Client: The target is PatD, a heterocyst frequency control protein from Chroococcales, possibly shown as a single domain.
Target sequence: MLPSSYKEVYQNFLEALKSLQEAEKLSTEERITAFARVEHMFQNQLLTLTDEELDPNIVSRWLPIQTELHRMFKLLATDWLFLRSSRQVSTQKERLKLFCDRIEQMSKFCRILLEETD
Starting binder, 64 residues: MEEEELSEEEEDEEIDKLFDLMEKYIEALDNGGDPSEISEEILKMVKNNPELAEIFREFLSIFQ

This is the structural model for those sequences.
Amino acid sequence: MLPSSYKEVYQNFLEALKSLQEAEKLSTEERITAFARVEHMFQNQLLTLTDEELDPNIVSRWLPIQTELHRMFKLLATDWLFLRSSRQVSTQKERLKLFCDRIEQMSKFCRILLEETD
Amino acid sequence: MEEEELSEEEEDEEIDKLFDLMEKYIEALDNGGDPSEISEEILKMVKNNPELAEIFREFLSIFQ
Repeated sequence: MLPSSYKEVYQNFLEALKSLQEAEKLSTEERITAFARVEHMFQNQLLTLTDEELDPNIVSRWLPIQTELHRMFKLLATDWLFLRSSRQVSTQKERLKLFCDRIEQMSKFCRILLEETD
Repeated sequence: MEEEELSEEEEDEEIDKLFDLMEKYIEALDNGGDPSEISEEILKMVKNNPELAEIFREFLSIFQ
């Protein structure tokens, strides 16, 4: 069972991802702000989580998902750069879809961690 | 001529090519491989294109 402090981190991160996923409805400025929030939470909260206080059985379930979230954040940041580099509206729409699909993938992993520790 | 190819479509096509290489870079890192050949290819591509070079620098900062 994950500690309550870990659950709070994943719940808050999931909320930030949801806000960013609504990027189709956001202005460019709002999208930039929403991504900066996700990036900040990832760097300062999610990355600081360790296995130090976790039972070995919890670590075996948690560590693979946490490792995948680290990989997915690198991909999300790359997708973000790809989206910001769009010149045409049609290209922007295609790249936005890719970006939002990545957010949904990350959100699914966060939900797994929150459900598994119930 | 070619020097005046500043169309938005052509720029997006160049960025698509760069992104394909950047994805290969990530795959090499994730598989425990050596991305050096991929980064050399990217550097040749961006050598005379400051906009693409800046995109690549920002990409590399993701892994810092």
How does the starting design sit?

Consultant: Its first and third helices lie against target helices and the target's S86-Q88 loop. Early in helix 1, the binder's E8, E11 and D12 gather around target R87, and D12 and D16 reach target R95. Further along, I15 and F19 meet target F82, and D30 pairs with target K74. From helix 3, I55, E58, F59, I62 and F63 cover a strip from target L81 to K74. Everything here, structures and binding effects alike, is computed, not measured in a laboratory, so whether any design truly binds is unknown.

Client: Start with D30E. D30, near the end of helix 1, packs against target R71 and forms a salt bridge with target K74. What does one extra carbon do?

Consultant: The substitution is predicted to be neutral, and the starting design remains the parent. E30 keeps both contacts, probably because the charge is unchanged.

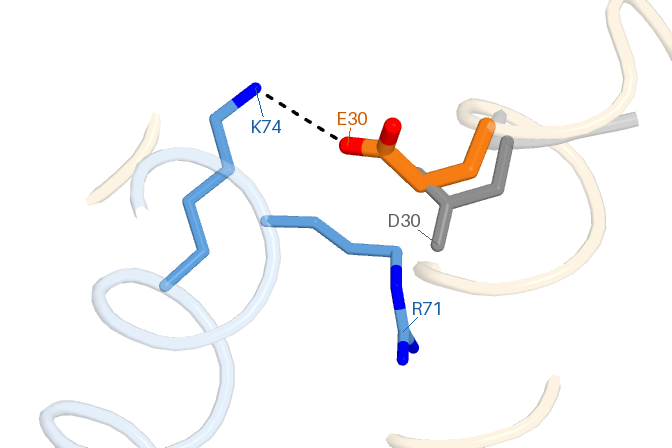
Close-up of D30E, with the old binder side chain in gray, the new one in orange, and target R71 and K74 in blue. In every panel, a dashed line is a polar contact in that particular model; only those that persist from model to model count as bonds in the text.

Client: Next, D30S+E58K. D30 has the contacts just described; E58, on helix 3, packs on target L81 and forms a salt bridge with target R84.

Consultant: Predicted affinity is essentially unchanged, so the parent stays. S30 still packs on target R71 and K58 on target L81, but both salt bridges are gone. Perhaps those two charge pairs contribute little here, or small shifts elsewhere offset their loss.

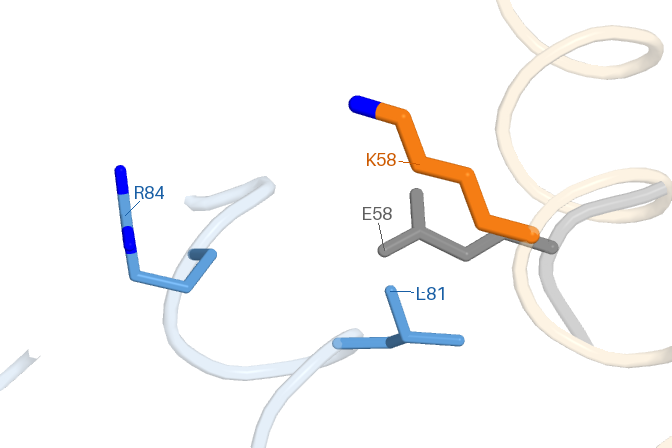
Close-up of E58K beside target L81 and R84.

Client: Now E9K+E27D, both on helix 1. E9 only grazes target Q88, and E27 has no steady contact with the target.

Consultant: The modelled interface improves, and this design becomes the parent, carrying K9 and D27. The direct contacts hardly explain it: K9 still just skims target Q88, and D27 comes only loosely near target R71. Nearby, E23 now forms a salt bridge with target R102, but the neutral D30S+E58K design gained that too. The two substitutions can't be separated.

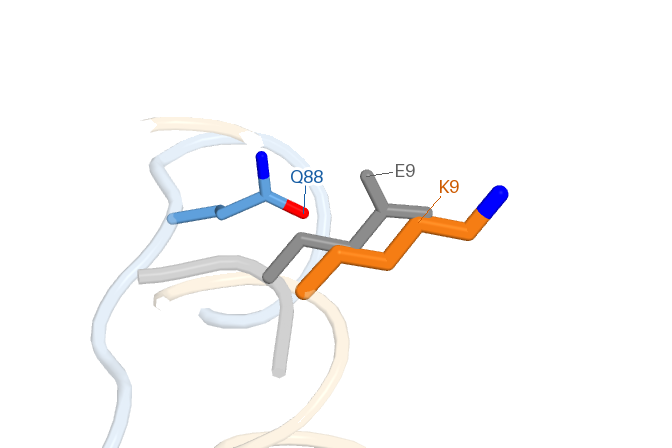
Close-up of E9K beside target Q88.

Client: From that parent, E8P+I55L. E8 packs on target R87, and I55, on helix 3, packs on target L81.

Consultant: No clear change is predicted, so the parent holds. P8 touches target R87 and Q88 only lightly, while L55 moves to target S85. Leucine is as greasy as isoleucine, which may be why the swap is tolerated.

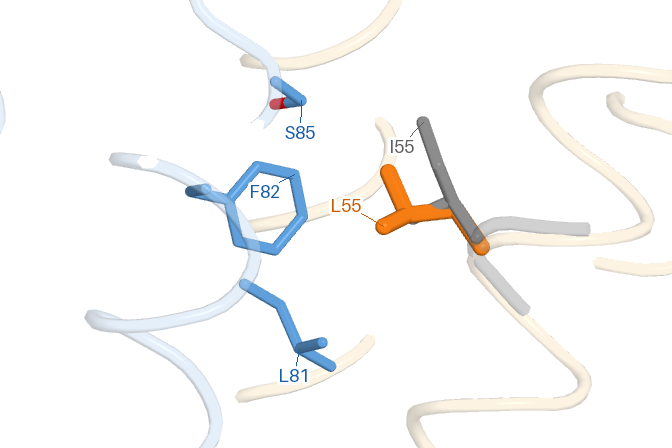
Close-up of I55L with target L81, F82 and S85.

Client: Then E11D+F19H. E11 forms a salt bridge with target R87. F19, mid-helix 1, packs on target T78, D79, F82 and L98.

Consultant: Predicted affinity decreases sharply, and the parent is kept. D11 falls short of a firm contact with target R87. H19 hydrogen-bonds to target D79 and still packs on F82, but leaves T78 and L98. Either substitution could be responsible.

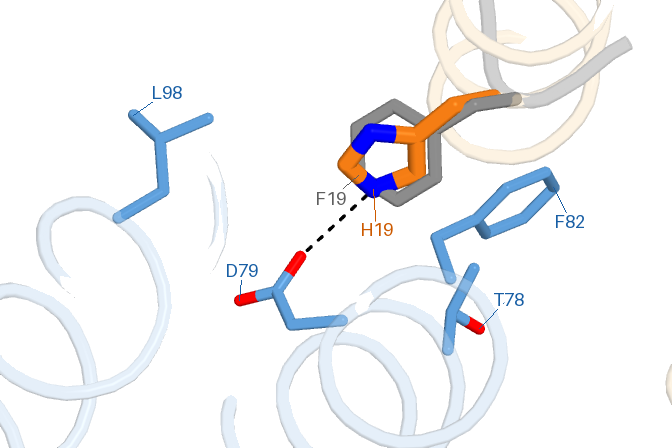
Close-up of F19H, from the design that also carries E11D, with target T78, D79, F82 and L98.

Client: So what does F19H do alone, with E11 left in place?

Consultant: It is strongly deleterious by prediction, and the parent stays. The histidine makes the same contacts as before, so it is enough by itself to cause a large loss. A likely reason is that histidine is smaller and more polar than phenylalanine, and one hydrogen bond does not repay the lost packing.

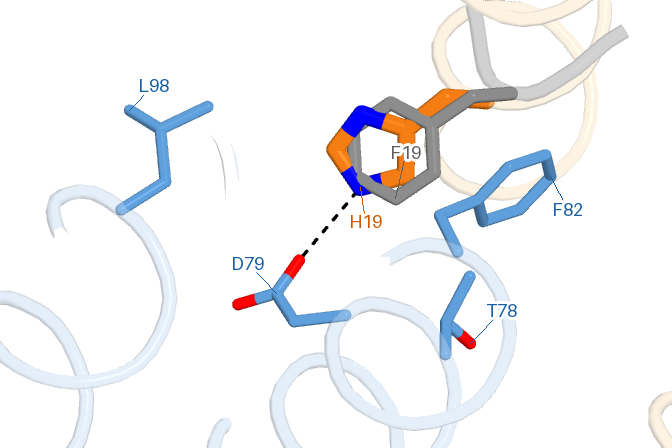
Close-up of F19H as a single substitution, with target T78, D79, F82 and L98.

Client: Next, E11R+D12R+E23L. E11 has its salt bridge with target R87. D12's side chain hydrogen-bonds to T91 and to the backbone of R87 and Q88 on the target, and its own backbone bonds to R95. E23 pairs with target R102 but sits near the like charge of D79.

Consultant: The modelled interface deteriorates, so the parent is unchanged. R11 packs on target R87 despite the matching charge, R12 keeps only a hydrogen bond to target Q88, and L23 barely reaches target L75 and T78. Placing positive charge beside target arginines is a plausible cause, though the three substitutions aren't separated.

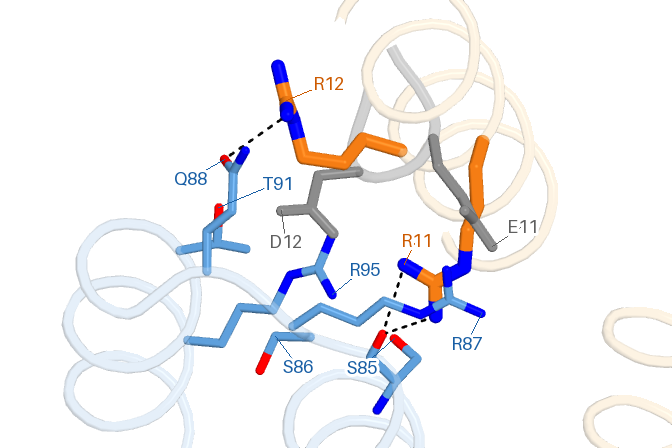
Close-up of E11R and D12R with target S85, S86, R87, Q88, T91 and R95.

Client: What about M22T+I62F? M22 packs on target T78 from helix 1; I62 packs on target K74 and A77 from helix 3.

Consultant: This pair is predicted to be deleterious, and the parent remains. T22 turns to target F82, while F62 keeps A77, gains L81 and gives up K74. Threonine offers less greasy surface than methionine, which may matter, but the bulkier F62 could equally be at fault.

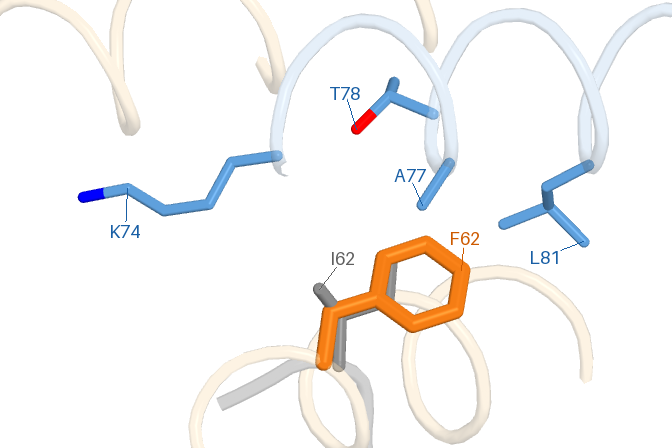
Close-up of I62F with target K74, A77, T78 and L81.

Client: Back to position 19 with F19K. Could a positive charge use target D79 better than the phenylalanine does?

Consultant: Predicted affinity drops heavily, so F19 stays in the parent. K19 does form a salt bridge with target D79 and still packs on F82, but contact with T78 and L98 is lost. As with histidine, a polar gain seems not to make up for the missing aromatic ring in this parent.

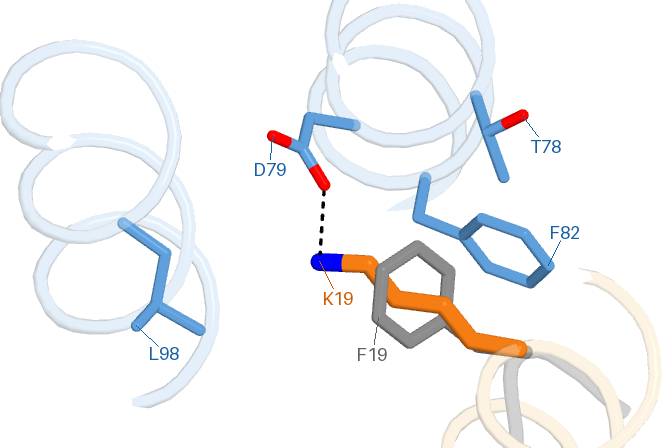
Close-up of F19K with target T78, D79, F82 and L98.

Client: Now I55M alone, where I55 packs on target L81.

Consultant: The substitution is predicted to be deleterious, and the parent stands. M55 packs on target S85 instead of L81. That doesn't settle the matter, since L55 made the same move in a design predicted to be neutral.

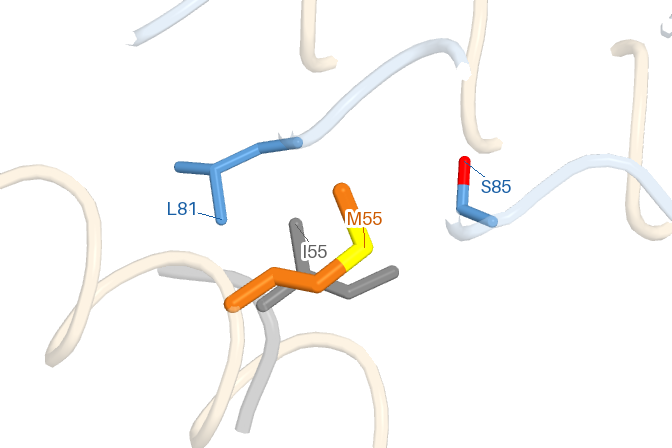
Close-up of I55M with target L81 and S85.

Client: Try E11S+I55L+E58V. E11 and E58 hold salt bridges with target R87 and R84, and both I55 and E58 pack on target L81.

Consultant: The modelled interface weakens, leaving the parent as it was. L55 touches target L81 and S85, and V58 keeps L81, but S11 hardly meets R87 and both salt bridges vanish. Lost charge pairing may contribute; which substitution matters most is unresolved.

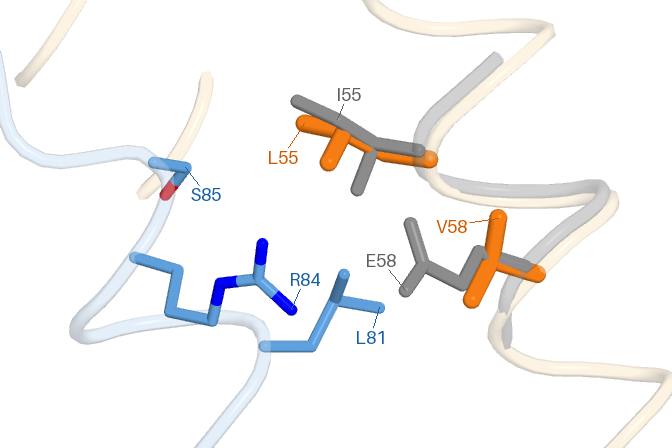
Close-up of I55L and E58V with target L81, R84 and S85.

Client: E23R+E58Q+F59V next. E23 pairs with target R102 near D79, E58 contacts target L81 and R84, and F59 packs on target T78 from helix 3.

Consultant: A large loss is predicted, and the parent is retained. R23 pairs with target D79 but now faces the like charge of R102. Q58 keeps only L81, and V59 has just a loose hold on T78 and L81. Valine's smaller, non-aromatic side chain may be part of the problem, but the blame can't be divided.

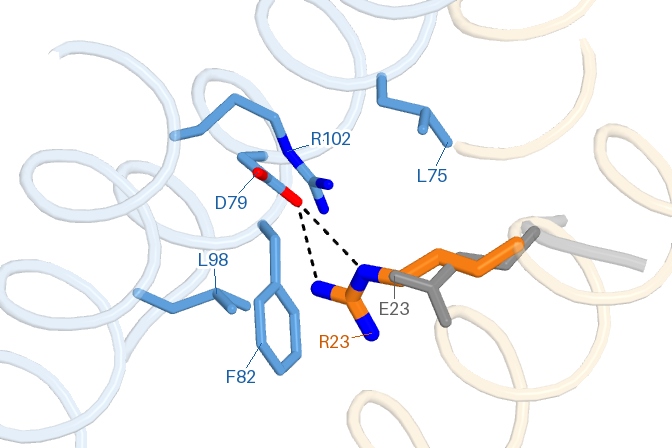
Close-up of E23R with target L75, D79, F82, L98 and R102.

Client: Then E8P+E11F+D30F, all on helix 1. E8 packs on target R87, E11 forms a salt bridge with it, and D30 contacts target R71 and K74.

Consultant: Predicted affinity increases, and the parent now gains P8, F11 and F30. P8 packs on target R87, F11 on S85 and R87, and F30 on H70, R71 and K74. Phenylalanine can lie against the long side chains of arginine and lysine, which may outweigh the lost salt bridges. The gain belongs to the trio, not to any one member.

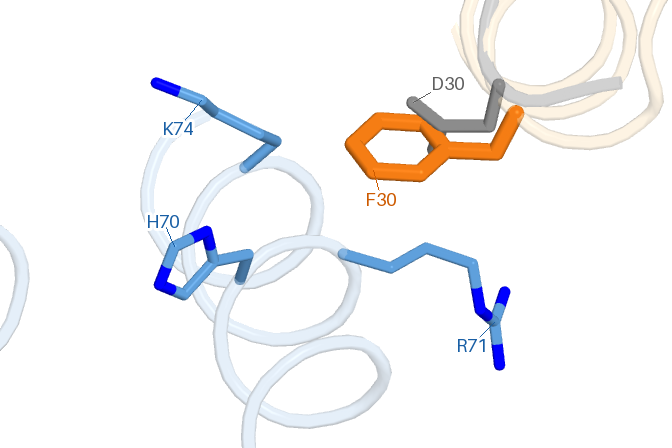
Close-up of D30F with target H70, R71 and K74.

Client: On this new parent, I15E. I15 packs on target F82, S85 and R95.

Consultant: The interface is predicted to get worse, so I15 is kept. The binder shifts, E15 makes only loose contact with target S85, S86 and R87, and D12 loses its hold on R87. A charged side chain is probably a poor neighbour for target F82.

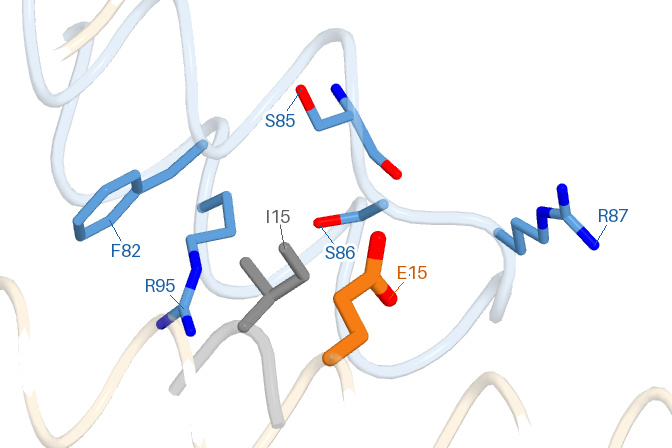
Close-up of I15E with target F82, S85, S86, R87 and R95.

Client: I26T, towards the end of helix 1? I26 packs on target K74 and L75.

Consultant: It is predicted to be beneficial, and T26 joins the parent. T26 itself scarcely meets target L75, but F30 now packs there while releasing H70. The smaller side chain may leave F30 more room, though the contacts don't fully account for the gain.

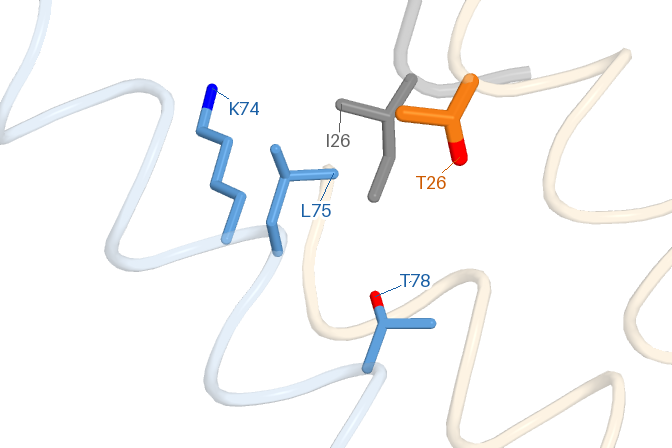
Close-up of I26T with target K74, L75 and T78.

Client: Last, I15A+D16T+F19K. I15 packs on target F82 and S85, D16 forms a salt bridge with R95, and F19 packs on T78, L81 and F82.

Consultant: The combination is predicted to be neutral, so the parent doesn't change. A15 still packs on target F82, T16 hydrogen-bonds to R95, and K19 pairs with D79 near the like charge of R102. Binder L18 and M22 add packing on F82, which may compensate. Why lysine is tolerated here, after its heavy cost alone in an earlier parent, isn't clear.

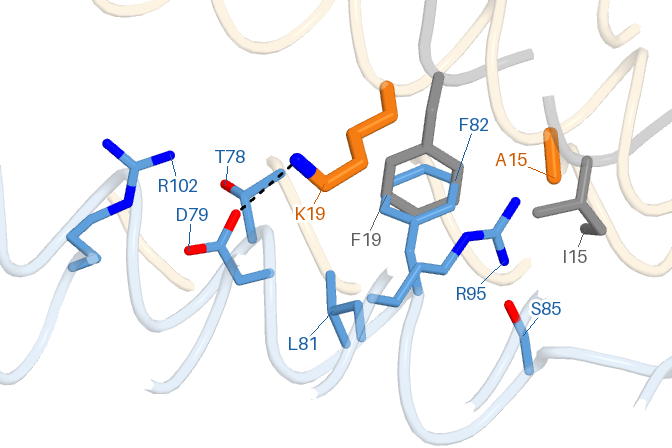
Close-up of I15A and F19K with target T78, D79, L81, F82, S85, R95 and R102.

Client: Which design finishes best?

Consultant: The parent carrying E8P+E9K+E11F+I26T+E27D+D30F, with a predicted affinity far above the starting design's.
Final binder sequence: MEEEELSPKEFDEEIDKLFDLMEKYTDALFNGGDPSEISEEILKMVKNNPELAEIFREFLSIFQ

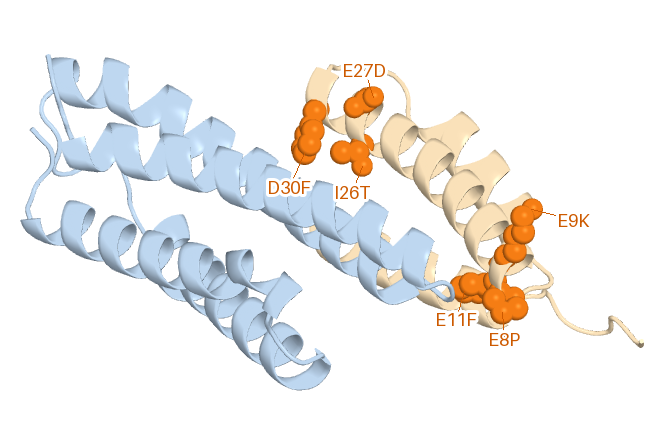
The whole final complex, with the target in pale blue, the binder in pale orange, and the side chains that differ from the start as orange spheres.

Client: What does this target want from a binder?

Consultant: The predictions favor a greasy core on helix 1. At 19, phenylalanine is the safest choice: histidine and lysine each cost heavily alone, although lysine passed in one later combination. Position 15 should avoid negative charge near target F82; alanine was tolerated only in company.

Around target R87 and R95, D12 is worth keeping for its hydrogen bonds, and arginines at 11 and 12 are best avoided. Phenylalanine at 11 and 30 looks favorable against the target's long basic side chains, but was tested only together with P8. At 30, glutamate changes nothing, so charge alone isn't the key. At 26, small threonine beats isoleucine.

On helix 3, keep isoleucine at 55, since methionine hurts and leucine gave mixed results in combinations. Keeping F59 and I62 is prudent, though their replacements were never tested alone. The salt bridge from E58 to target R84 seems dispensable, as lysine there was neutral alongside D30S.